# Fitting an antibody to a STAS-like domain

An arginine projects from a helix of the target, a STAS-like domain-containing protein from Weeksellaceae, offering both a positive charge and a long side chain to lean against. The binder is an antibody Fv, numbered sequentially along each chain.

Target: MIYNLMATLYIKDFSTTPGVRSRDEGPYSGEEFRNTILEPAIRESLKSGEKIKVVLDGTLGYATSFLEEVFGGIVRSFGYDNIKRLIEVVSIQRPYYIDDVNEYMNDAKNMGRAVR

Starting design: VH: EVQLQESGPSLVKPSQTLSLTCSVTGDSITSVIWSWIRKFPGNKLEYMGYIGKDGDTSYHPSLKSRISITRDTSKNQYYLQLNSVTTEDTATYYCASFVGDVWGAGTTVTVSS VL: DIVLTQSPATLSVTPGDSVSLSCRASQSVGKNLHWYQQKSHESPRLLIKYTSELESGIPSRFSGSGSGTDFTLSINSVETEDFGMYFCQQIFGLPSTFGGGTKLEIK

Backbone model:
Amino acid sequence: MIYNLMATLYIKDFSTTPGVRSRDEGPYSGEEFRNTILEPAIRESLKSGEKIKVVLDGTLGYATSFLEEVFGGIVRSFGYDNIKRLIEVVSIQRPYYIDDVNEYMNDAKNMGRAVR
Amino acid sequence: EVQLQESGPSLVKPSQTLSLTCSVTGDSITSVIWSWIRKFPGNKLEYMGYIGKDGDTSYHPSLKSRISITRDTSKNQYYLQLNSVTTEDTATYYCASFVGDVWGAGTTVTVSS
Amino acid sequence: DIVLTQSPATLSVTPGDSVSLSCRASQSVGKNLHWYQQKSHESPRLLIKYTSELESGIPSRFSGSGSGTDFTLSINSVETEDFGMYFCQQIFGLPSTFGGGTKLEIK
């Protein structure tokens, strides 16, 4: 078994057609991916120090609200400093998603929102 | 079962360098983020910094000019070096995992002339 | 730095009492708040991780709750071995920080 399963996460393995922000709005939501897949991996990464590569390629694209829920959400949940050191985002097919994700992470850092 | 043991001098003179060793048994040093934490007289805990899987480090901003955390993977040990100590560095020093589930017994270091 | 304020500084109780210890953060830390026990001449012992998750081997009379900035450690029916210091820690921001502690002592 290759340990890299915890080191590389492909969103296409969750869904090739990811949904929108909330579980209430439909299937394969950003909330679902964040809570059930990404955040458990981050908790393990906080223990081991193994970085997580999150790959965006191989889907039909992303709603803005999906990407903000996922990447803004983990910054609100774990803090920008932890996420910056542990998470690498890869989008070769659509490089502009990297700019979007960085914007969502920076916005979440600056808002300082309370955890719901 | 993972165990941590601190070793090093119990007395260091002001302006000298404090050097401590943490010996890790029961797990590979590269499979966990390892930390140094100290407890001052008066029960104040300070997180000093950590060393991660790839040897990357993070230090408390107030210490960053004089702290170094390093490791030797062949010995399964990691180290604290604190330069230019003063009496305010008198504390019990602990090695621990970053998430806090494993701690060493601690070693008391007094900085005194 | 994120400041954690623990209250009260000291709790004097009789074995069998139930108690709650408070930890308040200067900004939200999500659920990234741990609780430790430290008895005299011992190293800290992790009790509760991530606000409410009981560490393996810790008695079920310990529980944690809260989120964001306001956190509570509860001990249901204090036993004599529970007396000592209790610290909270956040691992949300860098540097990680600890609260000033609550001393739980026999009345």

That arginine, target R43, initially meets light-chain Y50 and E53. Light-chain N32, I91, F92 and L94 line the target stretch from S77 to N82, while the heavy chain covers target L46 to E50 and reaches target R85.

All structures and effects here come from computation, not experiment. Each variant is built on and compared with the incumbent, the best design so far.

## Around target K47 and G49

Is this binder improved by heavy-chain I33L with light-chain F92S?

Result: It appears not; predicted binding worsens greatly. Heavy-chain I33 rests against target G49, and light-chain F92 covers target S77, F78 and G79. The variant has no reliable pose, so either altered branching or the missing ring could be responsible.

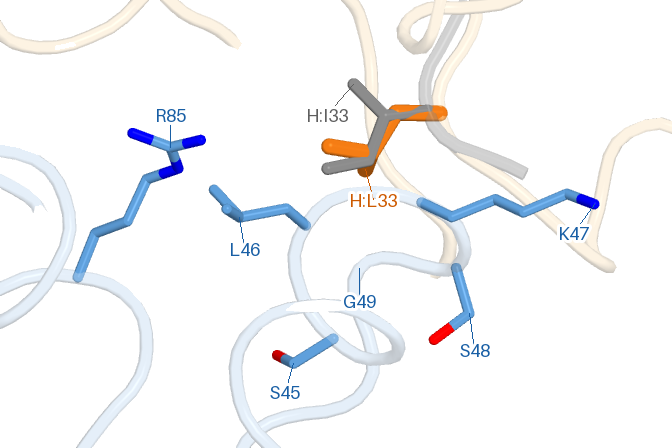
Heavy-chain I33L near target K47 and G49, with the old side chain gray, the new one orange and target residues blue. Here and below, any dashes link polar atoms that lie close in one sampled model; the text counts only contacts that most of the models share.

True or false: the heavy-chain T30P and V32R variant is predicted to bind less tightly than the incumbent.

Result: False; it is predicted to bind more tightly, and both mutations are kept. Proline, like threonine, only grazes target S48, and arginine brings a like charge near target K47. These contacts do not explain the gain, though light-chain N32 adds a hydrogen bond to the target F78 backbone.

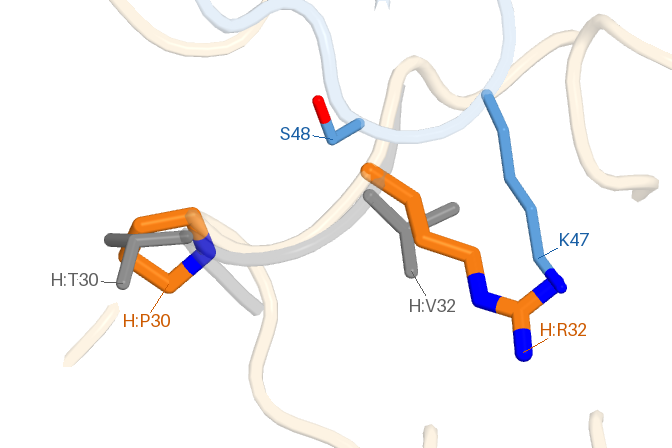
Heavy-chain T30P and V32R beside target K47 and S48.

Does heavy-chain K53F with light-chain L94D confer improved recognition of the target?

Result: No, predicted recognition worsens sharply. The lysine forms a salt bridge with target E50, and the leucine touches target D81. A bulky ring may fit poorly beside the target loop, but without a dependable pose neither mutation can be singled out.

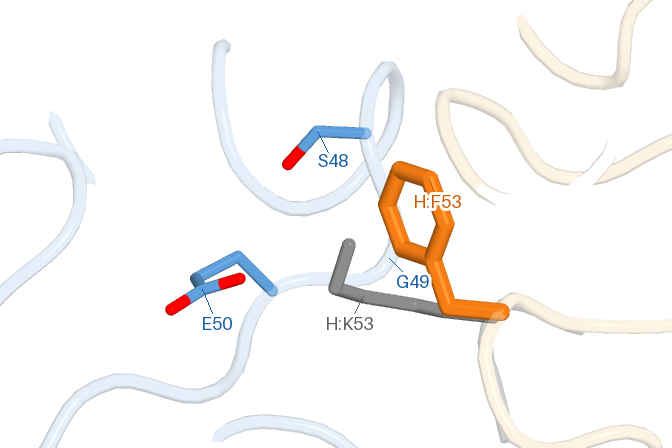
Heavy-chain K53F near target G49 and E50.

Is heavy-chain R32Q with light-chain E53Q neutral as far as binding goes?

Result: No, it is predicted to be very detrimental, and the antibody's placement becomes uncertain. One glutamine removes a like charge near target K47, while the other removes the salt-bridge partner of target R43, plausibly the costlier change.

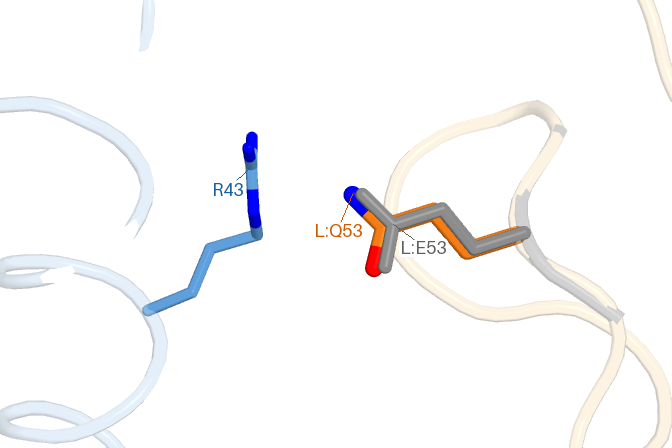
Light-chain E53Q beside target R43.

Determine whether heavy-chain K53N with light-chain G30A retains, exceeds or falls short of the incumbent's predicted binding.

Result: It exceeds it and becomes the incumbent. Asparagine gives up the salt bridge to target E50 but stays against target G49, and alanine's methyl group meets target S77. Heavy-chain P30 now touches target Y3, and heavy-chain D54 pairs with target K51. These gains apparently outweigh the lost bridge and the contacts that other light-chain residues lose with target L46, S77 and F78.

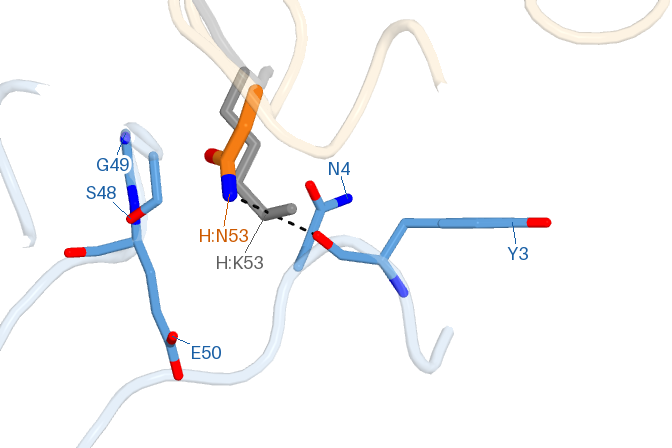
Heavy-chain K53N among target N4, G49 and E50.

## Around target R43, K51 and S77

Is this binder improved by heavy-chain T57K with light-chain E53R?

Result: It appears not; predicted binding is far weaker, with no convincing pose. Arginine replaces the acid paired with target R43, and lysine replaces a threonine that skims target R85. Both could introduce repulsion.

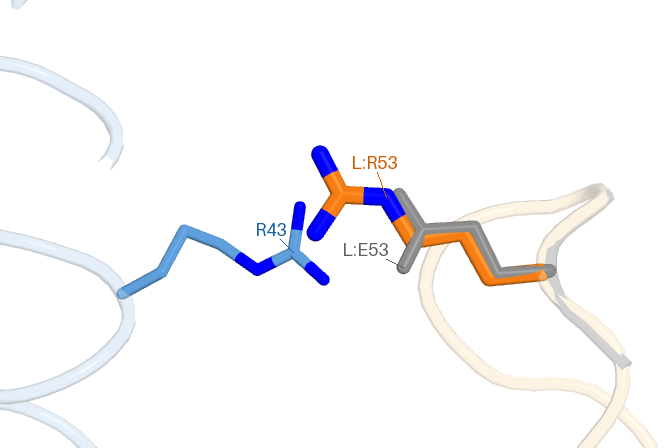
Light-chain E53R beside target R43.

True or false: the heavy-chain I33Y and D54N variant is predicted to bind less tightly than the incumbent.

Result: True, much less tightly. The isoleucine fits against target L46 and G49, where tyrosine may be too large, and asparagine lacks the charge that pairs aspartate with target K51. No trustworthy pose is available to check either idea.

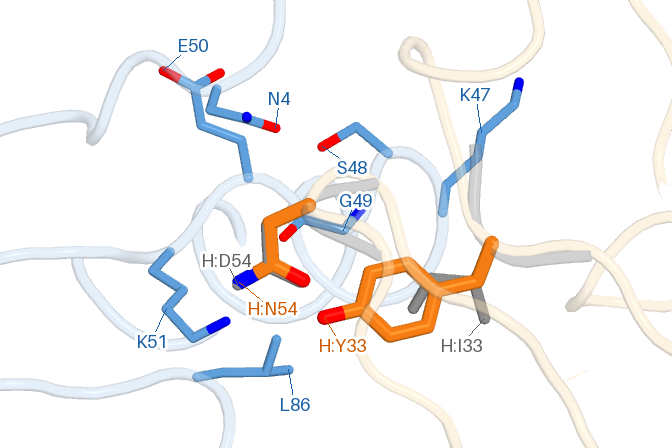
Heavy-chain I33Y and D54N near target G49 and K51.

Do heavy-chain D56G and D101Y confer improved recognition?

Result: No, modelled recognition worsens greatly. Glycine forfeits a salt bridge with target K51. Tyrosine lies against target K47, which aspartate only brushes, but heavy-chain V99 loses that same contact and heavy-chain P30 leaves target Y3. New contacts with target G49 and L46 apparently cannot compensate.

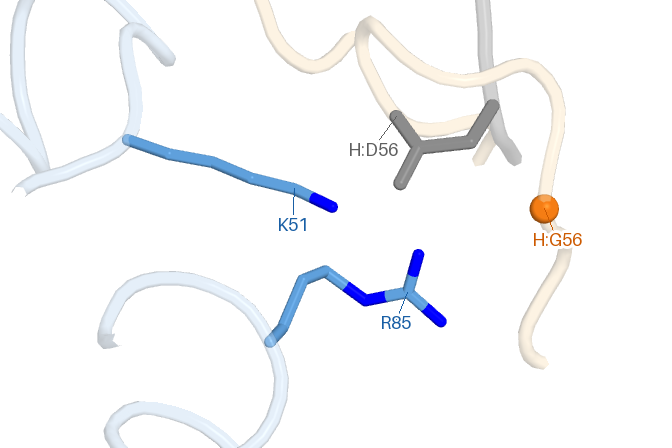
Heavy-chain D56G with target K51 and R85.

Is heavy-chain N53H with light-chain A30S a neutral change?

Result: No, it is predicted to be strongly detrimental, leaving no settled pose. Histidine may crowd target G49 where asparagine fits, and serine puts a polar hydroxyl where alanine meets target S77.

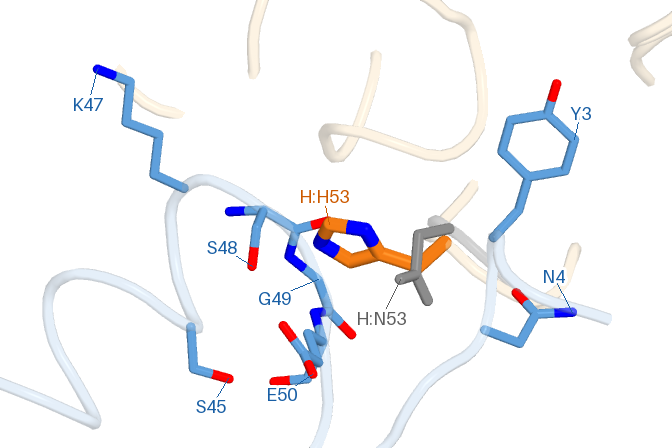
Heavy-chain N53H near target N4 and G49.

Determine whether heavy-chain D54V with light-chain F92W retains, exceeds or falls short of the incumbent's predicted binding.

Result: It falls far short and cannot be placed reliably. Valine cannot keep the salt bridge with target K51, and tryptophan may overfill the space phenylalanine occupies against target F78 and G79.

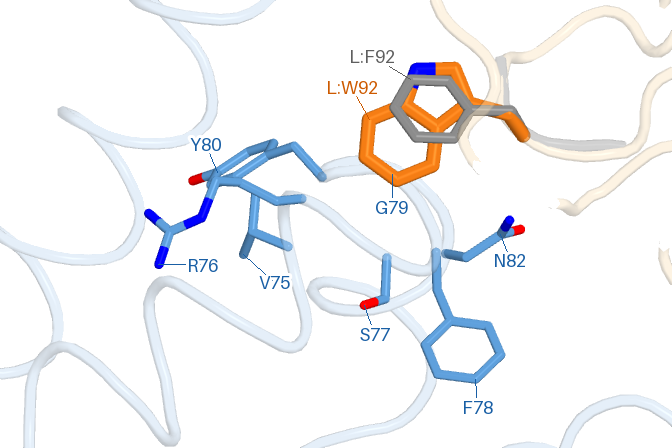
Light-chain F92W near target F78 and G79.

Is this binder improved by light-chain A30G and S96T?

Result: It appears not; computed binding worsens greatly. Returning to glycine removes the contact with target S77, and heavy-chain P30 loses target Y3. This suggests the methyl group matters, although light-chain S96T, with no stable target contact before or after, could act indirectly.

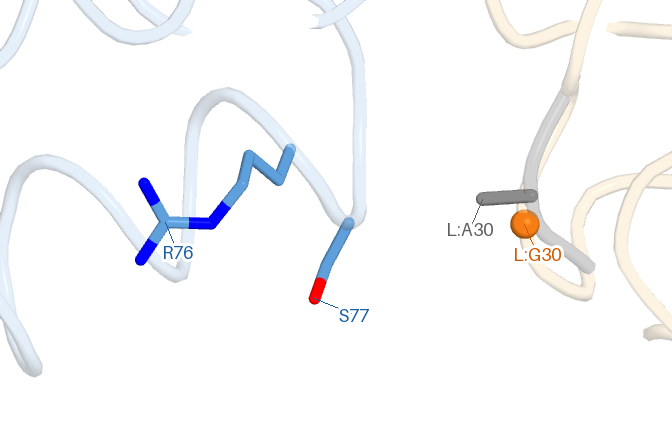
Light-chain A30G beside target R76 and S77.

## Around target D81, R85 and the helix bearing L46

True or false: the light-chain T51A and L94D variant is predicted to bind less tightly than the incumbent.

Result: False; predicted binding tightens, and both mutations carry forward. Aspartate stays against target D81 and adds a hydrogen bond through its own backbone, despite the like charges. Light-chain position 51 makes no lasting contact either way, but light-chain Y50 regains target L46. Since light-chain L94D is tolerated here, heavy-chain K53F becomes the likelier cause of their earlier joint loss.

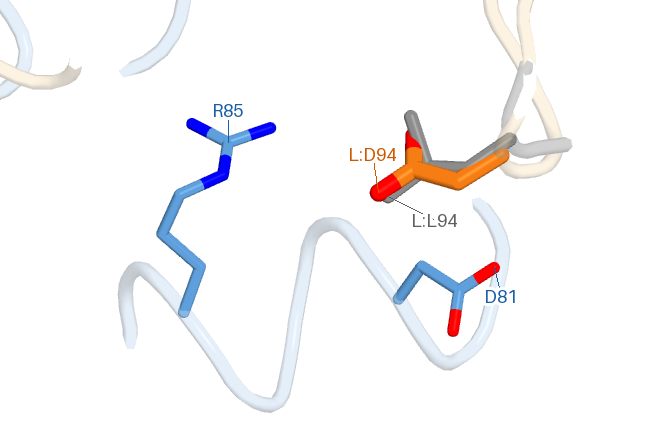
Light-chain L94D with target D81 and R85.

Does heavy-chain Y50Q with light-chain Y50P confer improved recognition?

Result: No, predicted recognition worsens. Glutamine scarcely reaches target R85, which tyrosine both lies against and hydrogen-bonds. Proline gives up the other ring's contacts with target R43 and L46. Light-chain E53 also loses its salt bridge and heavy-chain V99 leaves target L46, apparently outweighing a new bridge between light-chain D94 and target R85.

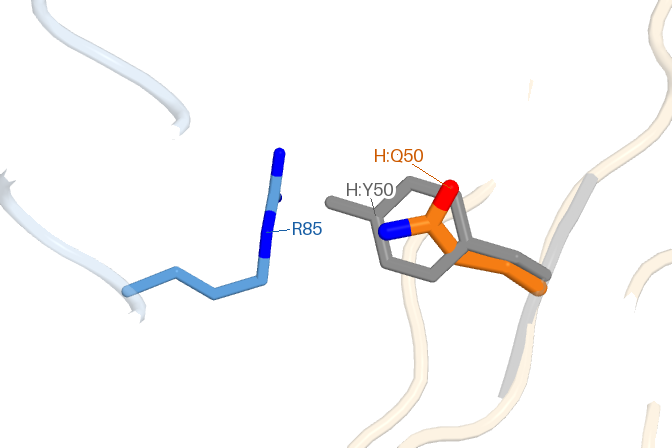
Heavy-chain Y50Q beside target R85.

Are light-chain K49R and E53Y together neutral for binding?

Result: No, they are predicted to be highly detrimental, with no credible pose. The framework lysine hardly contacts target R43, whereas the glutamate forms a salt bridge with it. Losing the acid is again the simplest explanation.

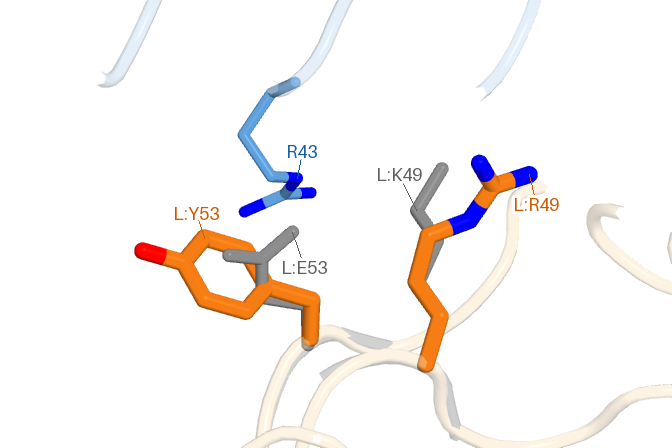
Light-chain K49R and E53Y near target R43.

Determine whether heavy-chain F98L with light-chain N32H retains, exceeds or falls short of the incumbent's predicted binding.

Result: It falls far short, and its pose is unresolved. The asparagine hydrogen-bonds to the target S77 backbone, a geometry histidine may not reproduce. The phenylalanine only skims target L46, N82 and R85, but might support its own loop.

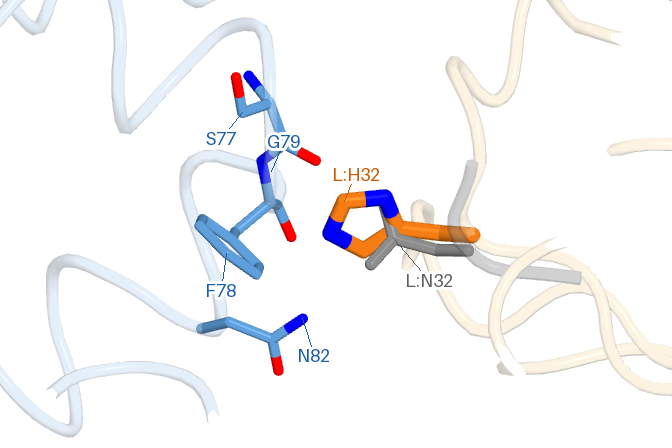
Light-chain N32H near target S77 and F78.

Is this binder improved by heavy-chain I33W and N53H?

Result: It appears not; predicted binding drops steeply, and no firm pose emerges. Both incumbent residues touch target G49, and the asparagine now hydrogen-bonds to target N4 and the G49 backbone. Two larger rings probably crowd this loop.

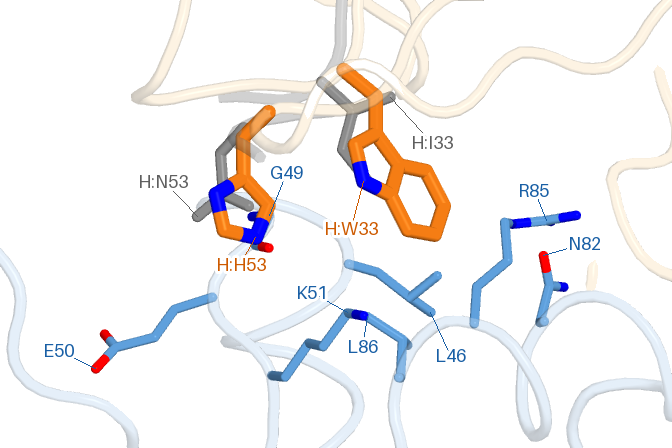
Heavy-chain I33W and N53H near target L46, G49 and E50.

True or false: the heavy-chain S31R and Y50R variant is predicted to bind less tightly than the incumbent.

Result: True, its modelled binding is weaker. Heavy-chain position 31 makes only glancing contacts either way. Heavy-chain R50 still lies against target R85 but exchanges a hydrogen bond for a like charge. That probably costs more than light-chain F92 gains from a backbone hydrogen bond to target N82.

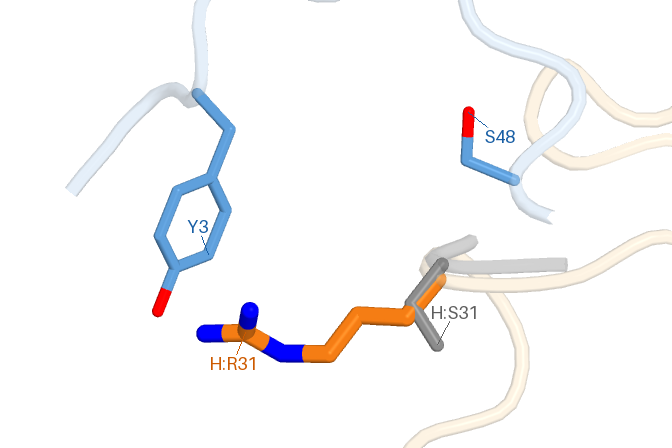
Heavy-chain S31R near target Y3 and S48.

## The whole interface

The best design carries heavy-chain T30P, V32R and K53N with light-chain G30A, T51A and L94D. It has a confidently modelled interface and is predicted to bind far better than the start.

Final design: VH: EVQLQESGPSLVKPSQTLSLTCSVTGDSIPSRIWSWIRKFPGNKLEYMGYIGNDGDTSYHPSLKSRISITRDTSKNQYYLQLNSVTTEDTATYYCASFVGDVWGAGTTVTVSS VL: DIVLTQSPATLSVTPGDSVSLSCRASQSVAKNLHWYQQKSHESPRLLIKYASELESGIPSRFSGSGSGTDFTLSINSVETEDFGMYFCQQIFGDPSTFGGGTKLEIK

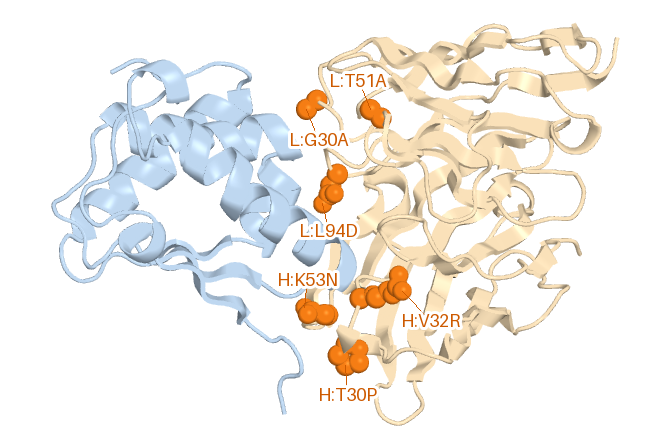
The final complex, with the target pale blue, the binder pale orange and side chains that differ from the start as orange spheres.

Because the mutations come in pairs, preferences at single positions are inferences. The predictions favor acids at light-chain 53 and heavy-chain 54, facing target R43 and K51, and keeping heavy-chain D56. They also favor tyrosine at position 50 of both chains, against target R43 and R85.

Along the target's backbone, they favor a close fit: heavy-chain I33 and N53 at target G49, light-chain A30 and N32 at target S77, and light-chain F92 over target F78 and G79. Like charges are tolerated at heavy-chain 32 and light-chain 94, so charge alone is an incomplete guide. The predictions argue against rings beside target G49, removing the paired acids or the tyrosines, and placing positive side chains opposite target R43 or R85.